Scientist: The target is a bacterial VapC family toxin from a type II toxin-antitoxin system: MRYLLDTHTLLWWIDGQPLSEEANKVLEDFGNDVLVSVVSRWEISIKESKGRLQPPSDLPELIADSGFDVLPVRWAHARRISELPPHHLDPFDRMLVAQAMEESCVILSRDPHLGAYDVDVVRA

The starting nanobody, numbered sequentially rather than by an antibody scheme, is: QLQLVESGGGLVQAGGSLRLSCTASGSVSKWGWFRQGPGKEREFVAYILINLGRTYYADSVKGRFTISRDNAKNTLYLQMNSLKSEDTAVYYCAAGPSLAEGFYVWGKGTRVTVSS

Predicted structure:
């Protein structure tokens, strides 16, 4: 199965915070393809520039050590955003949904607003 | 409610050392130090992720400052060596619930003055 982490779920995993039993089973099963979007790196950078987050200096190494792969933004991901229902979501969430649809990923997230979209979500 | 109390500030000569302490009234996941120098904005110094035991430092203090924790005393330390005049600041202990969130709980600060 292919899974896409939202930004909070990535940071909680790296921090060793407790996640749901289902999310832990997904992340601990090396047979799963776990993806981290470049959009999450972008969101982290924006928060860092505003002083709201101090990311680990070794974040890329921590992602790689977790067995996660980085998902770039592709033209098809960006185009799909125009097809999403008009909900009041930030642009980072909308891009993650678009990527999950195009890449056939299940999203790991604690955000209840993602349930409004036609994507599968495992509660983190 | 979580409370943070700093201590250990004072006057020290350039090249000297000083150890700051911060005692927490409850559980902490992300715990660190910030500082604000005269006429400057508050800046990040160091933090520790408690669950991982990993530490992170601002470039300006790397190699000179060491953050550590005493679990039994629920106390965070900042060992400051090779102090410079530019380290003069009010040092604030800060805590947050995780890496994903910011620092939301702040101590009142402890003043460090580095004389030449």
């Amino acid at each position: 199965m292919r899974y896409l982490l939202d930004t909070h779920t990535l940071l909680w995993w790296i921090d060793g915070q407790p996640l749901s039993e289902e999310a832990n089973k997904v992340l601990e099963d090396f047979g799963n393809d776990v993806l981290v979007s470049v959009v999450s790196r972008w969101e982290i950078s924006i928060k860092e520039s505003k002083g709201r987050l101090q990311p680990p200096s070794d974040l890329p190494e921590l992602i790689a050590d977790s067995g996660f792969d980085v998902l770039p933004v592709r033209w098809a991901h960006a185009r799909r955003i125009s097809e999403l229902p008009p909900h009041h979501l930030d642009p980072f969430d909308r891009m993650l949904v678009a990527q999950a649809m195009e890449e056939s990923c299940v999203i790991l997230s604690r955000d209840p607003h993602l349930g409004a979209y036609d994507v599968d979500v495992v509660r983190a | 409610q979580l409370q943070l109390v700093e201590s250990g500030g004072g006057l020290v000569q350039a090249g000297g050392s000083l150890r700051l302490s911060c005692t927490a009234s409850g559980s902490v996941s992300k715990w660190g130090w910030f500082r604000q120098g005269p006429g400057k904005e508050r800046e990040f110094v160091a933090y520790i992720l408690i669950n991982l035991g990993r530490t992170y430092y601002a470039d300006s203090v790397k190699g000179r400052f060491t953050i550590s924790r005493d679990n039994a005393k629920n106390t965070l330390y900042l060992q400051m060596n090779s102090l410079k005049s530019e380290d003069t600041a009010v040092y604030y202990c800060a805590a947050g619930p995780s890496l994903a969130e910011g620092f939301y709980v702040w101590g009142k600060g402890t003043r460090v003055t580095v004389s030449s």

Colleague: The structures and binding effects, however plausible, are computed rather than measured.

Scientist: What does the binder edit S29R do?

Colleague: It is predicted to weaken binding greatly. The binder's Ser29 just grazes the target's Gln17, and with arginine there the complex cannot be modelled reliably. A long, charged side chain may not fit this edge of the interface. The starting design remains our reference, the best design so far.

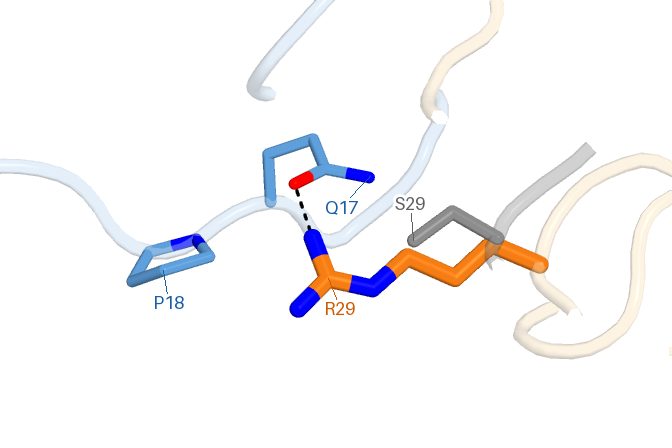
S29R is shown with the old side chain in gray, the new one in orange, and target residues Gln17 and Pro18 in blue. Here and below, any dashes link polar atoms that lie close in one sampled model; the text counts only contacts that most of the models share.

Scientist: What about Y47L together with A100I?

Colleague: Predicted affinity decreases sharply. In the reference, the binder's Tyr47 rests against target Gln54 and hydrogen-bonds to its backbone, while binder Ala100 nestles among the target's helical His8, Leu11 and Trp12. The variant has no dependable placement. Leucine's side chain cannot make that hydrogen bond, and isoleucine may crowd the helix, so either edit could be responsible.

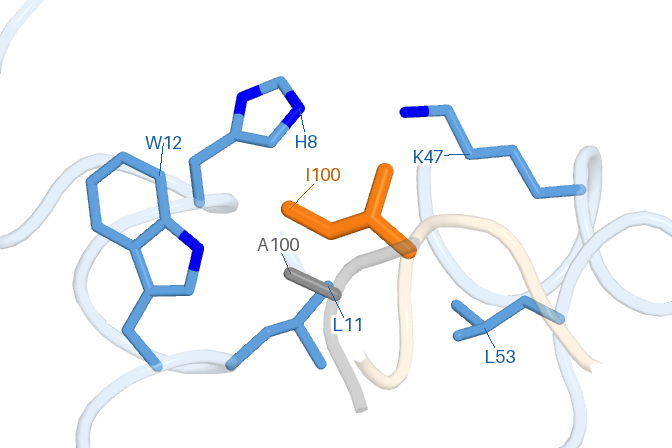
A100I is shown with target residues including His8, Leu11 and Trp12.

Scientist: And A100F alone?

Colleague: That is also predicted to weaken binding severely, and the binder's position becomes uncertain. Alanine already reaches the target's His8, Leu11 and Trp12 with only a methyl side chain, so there is probably no room for an aromatic ring.

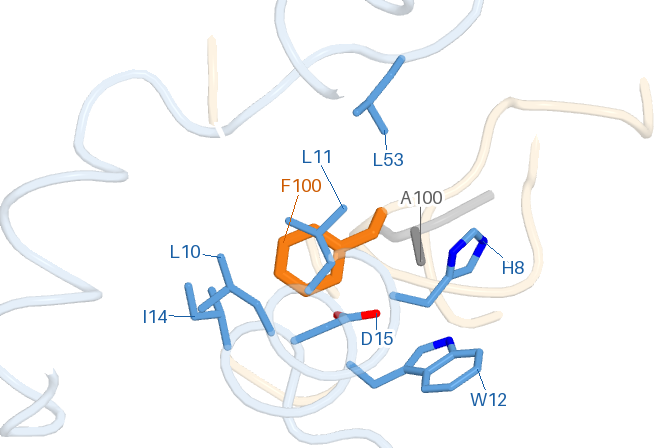
The A100F variant is laid onto the reference's pose, with target residues including His8, Leu11 and Trp12.

Scientist: How does L52V fare?

Colleague: Predicted affinity increases greatly, and this variant becomes the reference. Valine lies against the target's Asp15, just as leucine did, and the gains appear elsewhere. Binder Leu49 now meets Asp15 too, binder Arg54 hydrogen-bonds to the backbone of target Ile14, and binder Leu99 touches that isoleucine. The shorter side chain may let its neighbours settle closer to the end of the helix.

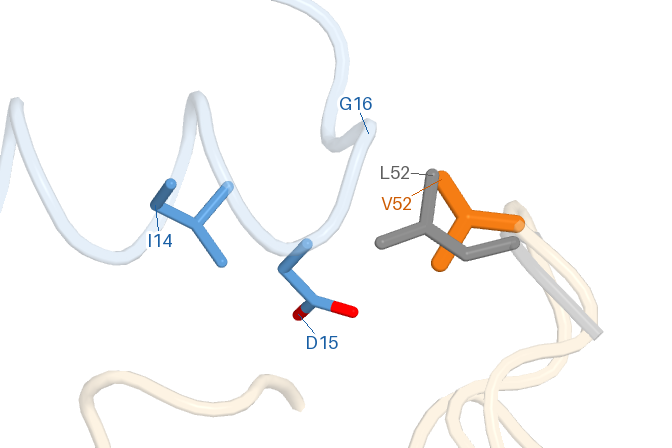
L52V is shown beside target residues Ile14, Asp15 and Gly16.

Scientist: With Val52 carried forward, what does A100I do by itself?

Colleague: It brings a large decrease in predicted affinity. Alanine's fit against target His8, Leu11 and Trp12 gives way to a complex that cannot be modelled with confidence. A branched side chain and an aromatic one have now behaved alike here, which suggests that size is the limit.

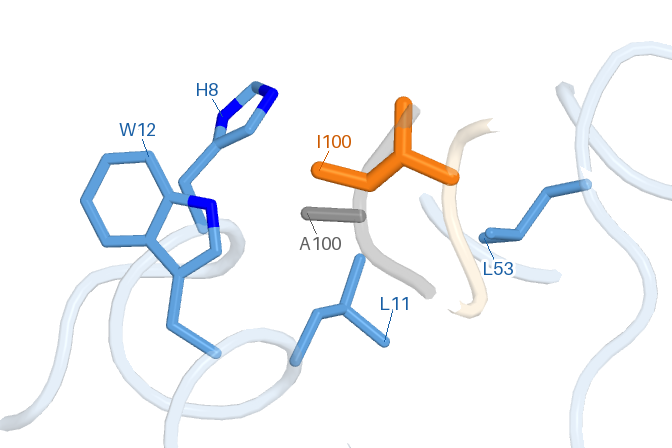
A100I is shown with target residues His8, Leu11, Trp12 and Leu53.

Scientist: What happens with L49I and N51Y?

Colleague: The pair is predicted to weaken binding substantially. In the reference, binder Leu49 contacts target Asp15, and binder Asn51 sits against target Gly16, hydrogen-bonding to its backbone. No trustworthy arrangement emerges for the variant. Glycine allows a close approach that may suit asparagine better than bulky tyrosine, but isoleucine's different branching could also matter.

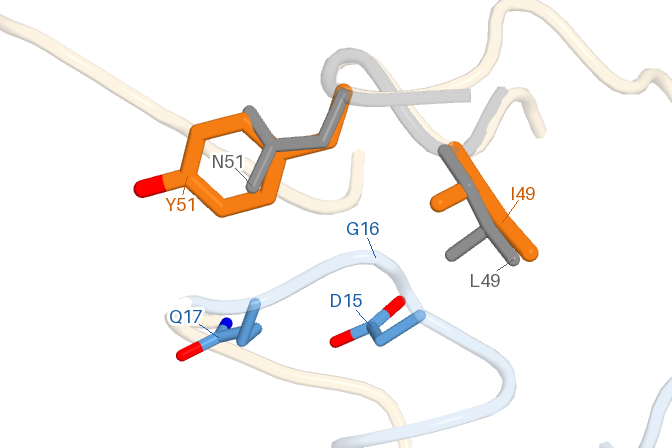
N51Y and L49I are shown near target residues Asp15, Gly16 and Gln17.

Scientist: What is the effect of Y104D?

Colleague: It is predicted to strengthen binding, so Asp104 joins Val52 in the reference. Neither tyrosine nor aspartate keeps a consistent contact with the target, so the contacts don't explain the gain. An effect on the binder's loop shape or overall charge is possible.

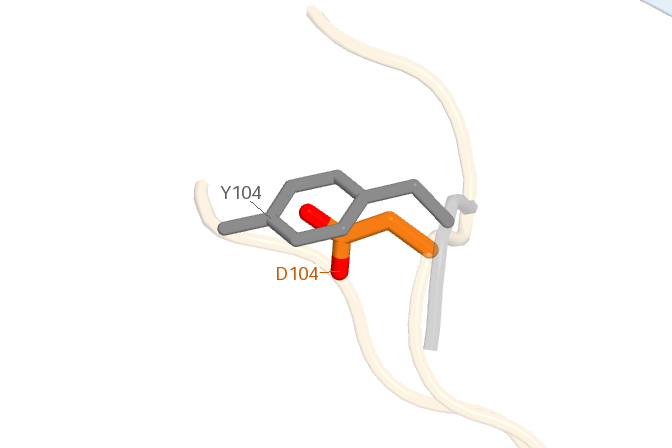
Y104D is shown with no target residue close enough to be drawn.

Scientist: How about V52Y with P97L?

Colleague: Predicted affinity decreases steeply. Binder Tyr52 keeps valine's contact with target Asp15 and adds Gly16, while binder Leu97 only brushes target Gln17, as proline did. Touching more of the target is therefore no guarantee of a gain. Bulk at position 52 may undo the close fit valine allowed, or losing proline may loosen its loop, and this variant cannot separate the two.

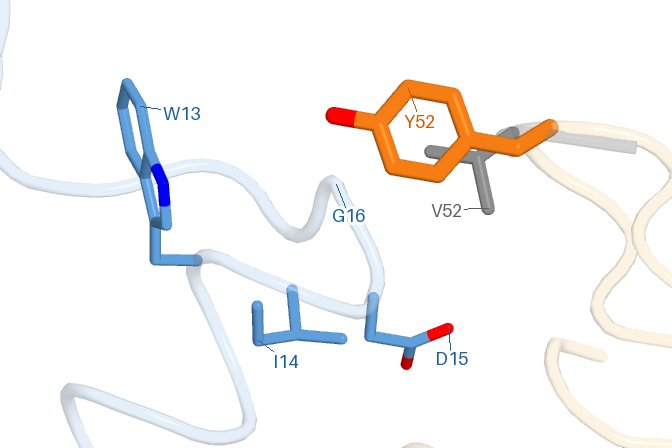
V52Y is shown with target residues Trp13, Ile14, Asp15 and Gly16.

Scientist: What does the charge reversal R54D do?

Colleague: It is predicted to weaken binding greatly. The reference's Arg54 hydrogen-bonds to the backbone of target Ile14 and leans on target Leu62. Aspartate holds neither contact, and binder Tyr56 also stops packing against target Asp58. Arginine offers a long carbon chain tipped with hydrogen-bond donors, and short, acidic aspartate probably lacks both the reach and the chemistry for this site.

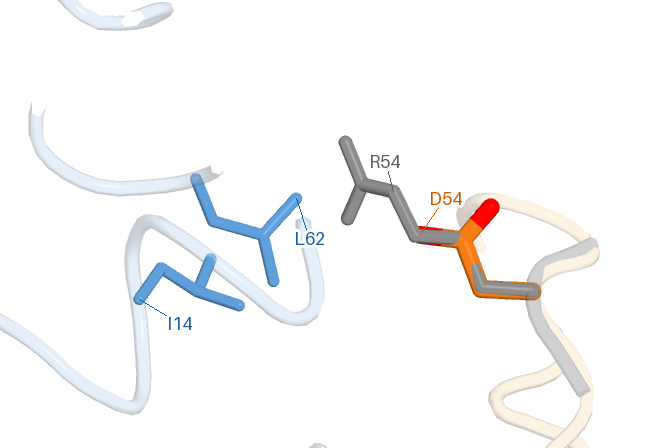
R54D is shown with target residues Ile14 and Leu62.

Scientist: And K30V combined with F103Y?

Colleague: Predicted affinity increases, and both edits enter the reference. Binder position 30 has no lasting target contact before or after, and position 103 skims target Gln54 with either ring. Elsewhere, the backbone of binder Pro97 gains a hydrogen bond to target Gln17, and binder Glu101 gains one to target Trp12. Binder Leu99 trades its contact with target Ile14 for one with Leu53. The loop seems to reseat itself, though neither edit can be credited alone.

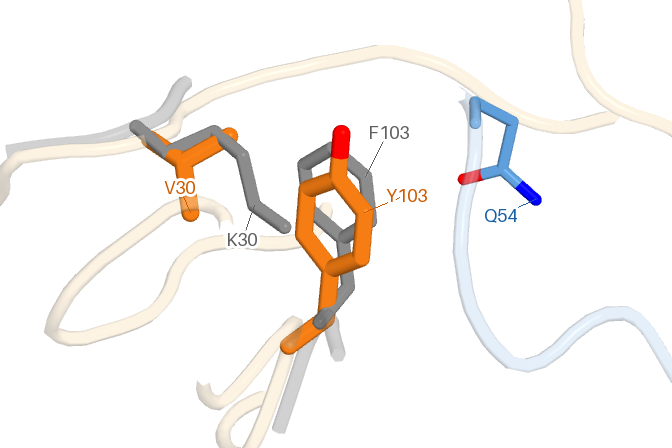
F103Y and K30V are shown with target residue Gln54.

Scientist: What comes of E101D?

Colleague: Predicted affinity is essentially unchanged, and the reference keeps Glu101. Glutamate lies against target Trp12 and hydrogen-bonds to it, whereas the shorter aspartate makes only glancing contact with Trp12 and His8. That hydrogen bond apparently adds little overall, perhaps because water can satisfy the same groups.

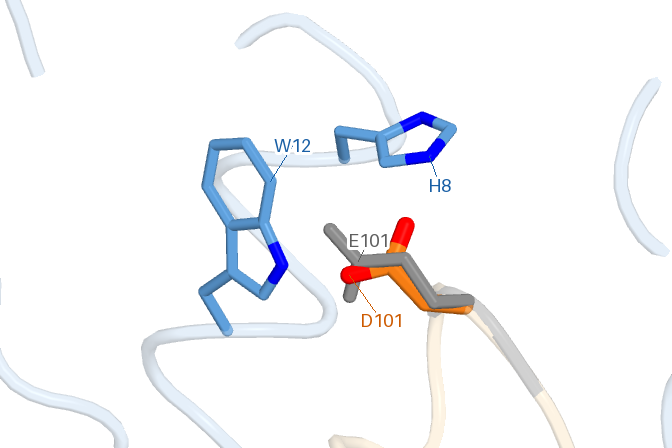
E101D is shown beside target residues His8 and Trp12.

Scientist: How does S98M compare with the reference?

Colleague: Its predicted affinity is far lower. Methionine retains serine's contact with target Gln17 and also reaches Trp12, but the binder's Ala100 and Glu101 both lose their hold on that tryptophan. The longer side chain may displace the rest of the loop. Since E101D was tolerated, the lost glutamate hydrogen bond is unlikely to be the whole cause.

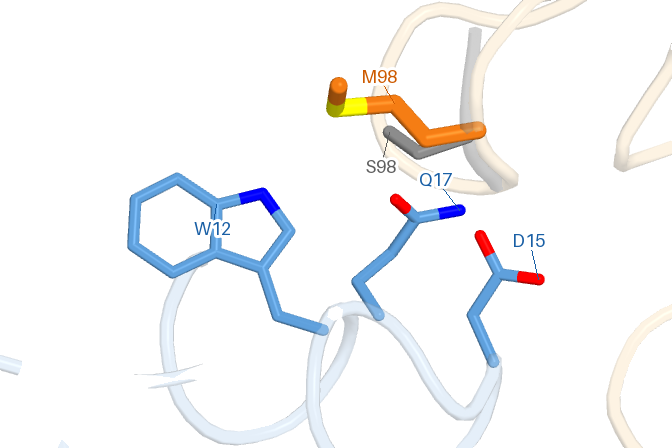
S98M is shown with target residues Trp12, Asp15 and Gln17.

Scientist: What about Y56M plus E101M?

Colleague: Together they are predicted to weaken binding sharply. Binder Tyr56 lies against the target's Pro56 and Asp58 and hydrogen-bonds to the latter. Methionine touches target Pro56 and Ser57 but leaves Asp58, while binder Met101 has no stable partner in place of Trp12. Binder Arg54 picks up target Pro56, but binder Leu99 loses it, binder Phe34 leaves target Gln54, and binder Asn51 loses its hydrogen bond to target Gly16. I suspect the missing tyrosine, though the edits aren't isolated.

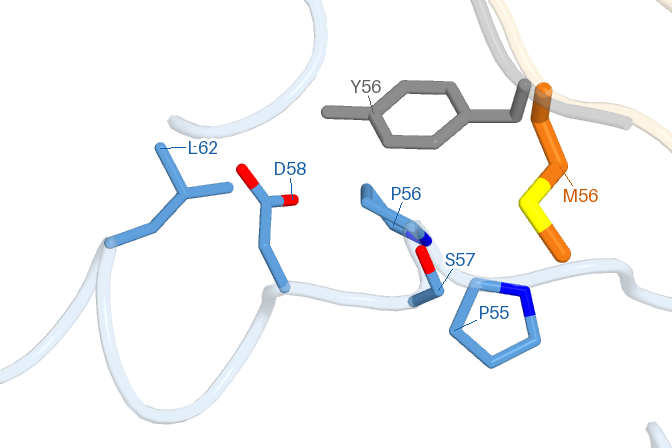
Y56M is shown with target residues including Pro56, Ser57 and Asp58.

Scientist: And Y56S with Y103L?

Colleague: Again, predicted affinity decreases greatly. Binder Ser56 hydrogen-bonds to the backbone of target Ser57 but gives up tyrosine's contacts with Pro56 and Asp58. Binder Leu103 grazes target Arg52 instead of Gln54. Although binder Tyr47 gains a hydrogen bond to the backbone of target Pro55, binder Phe34 and Leu99 lose target Gln54 and Leu53, respectively, and binder Glu101 loses its hydrogen bond to target Trp12. The new polar contacts seem unable to repay the lost packing, and either edit may contribute.

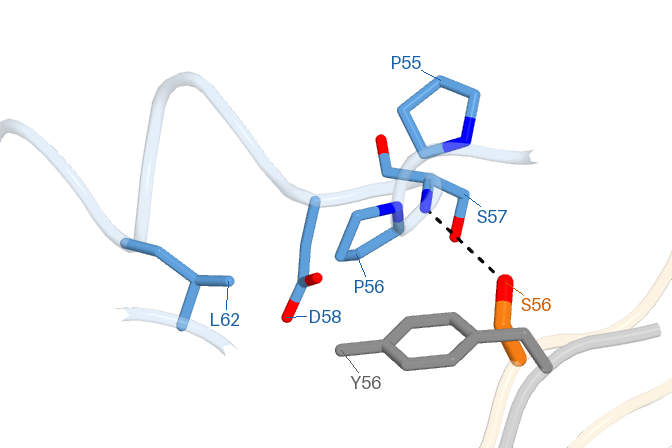
Y56S is shown with target residues including Pro55, Pro56, Ser57 and Asp58.

Scientist: What does R54Y give?

Colleague: A decrease in predicted affinity, though a smaller one than with R54D. Tyrosine only brushes target Leu62, where arginine packed, and the hydrogen bond to the backbone of target Ile14 is gone. Both replacements lose that bond, which suggests it matters. Tyrosine may cost less because it retains some nonpolar contact and adds no negative charge.

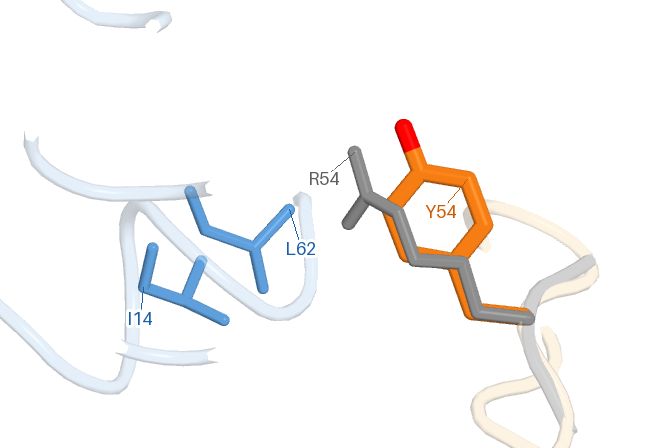
R54Y is shown near target residues Ile14 and Leu62.

Scientist: How does Y56N do on its own?

Colleague: It is predicted to weaken binding. Asparagine hydrogen-bonds to the backbone of target Pro55, replacing tyrosine's contacts with target Pro56 and Asp58. Binder Arg54 now touches that Pro56, but binder Ala100 and Glu101 no longer pack against target Trp12. This single edit supports the inference that the site prefers tyrosine, whose ring can cover proline while its hydroxyl bonds to aspartate.

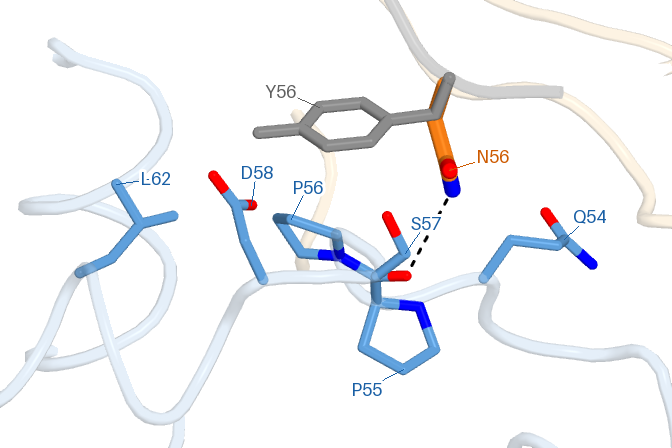
Y56N is shown with target residues including Pro55, Pro56 and Asp58.

Scientist: What happens with Y47K and Y103L?

Colleague: Predicted affinity decreases by a wide margin. Binder Lys47 preserves the hydrogen bond to the backbone of target Gln54 but lacks tyrosine's packing there, and binder Leu103 again skims target Arg52 rather than Gln54. Binder Leu99 regains target Ile14, while binder Glu101 stops packing against target Trp12. The hydrogen bond may be insufficient without the ring, but Y103L never appears alone, so its share is unknown.

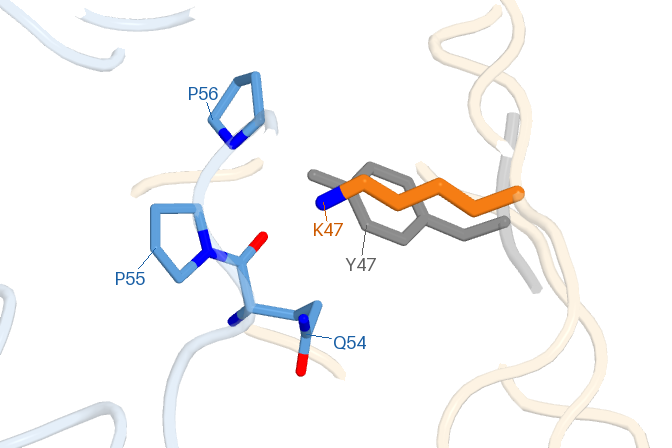
Y47K is shown with target residues Gln54, Pro55 and Pro56.

Scientist: Which design comes out best overall?

Colleague: The one carrying K30V, L52V, F103Y and Y104D. It is predicted to bind much more strongly than the starting design, and its interface is modelled with confidence. Its sequence is: QLQLVESGGGLVQAGGSLRLSCTASGSVSVWGWFRQGPGKEREFVAYILINVGRTYYADSVKGRFTISRDNAKNTLYLQMNSLKSEDTAVYYCAAGPSLAEGYDVWGKGTRVTVSS

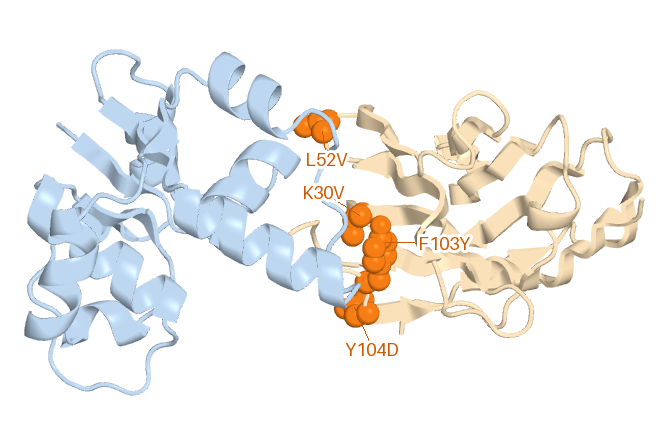
The whole final complex is shown with the target in pale blue, the binder in pale orange, and side chains that differ from the start as orange spheres.

Scientist: So what does this target want from a binder?

Colleague: Along the target's helix from His8 to Asp15 and the loop just beyond, the predictions favor a close fit. The binder supplies tiny Ala100 against the helix, small Ser29 and Ser98 beside target Gln17, and compact valine at position 52. Binder Leu49 and Leu99 cover target Asp15, with Leu99 also reaching target Leu53 and Pro56. Binder Asn51 and the long Arg54 provide hydrogen bonds to the target's backbone.

Along the target's loop from Gln54 to Asp58, the predictions favor aromatic side chains. Binder Phe34, Phe44 and Tyr47 gather around target Gln54, and binder Tyr56 spans target Pro56 and Asp58, with both tyrosines combining packing and hydrogen bonding. The binder's Asp104 and the pair Val30 and Tyr103 are favored too, despite little direct contact.

For predicted affinity, the things to avoid in the binder are bulk at positions 29, 98 and 100, and probably 52, replacing Arg54, especially with an acid, and trading the ring of Tyr56 for a small polar group.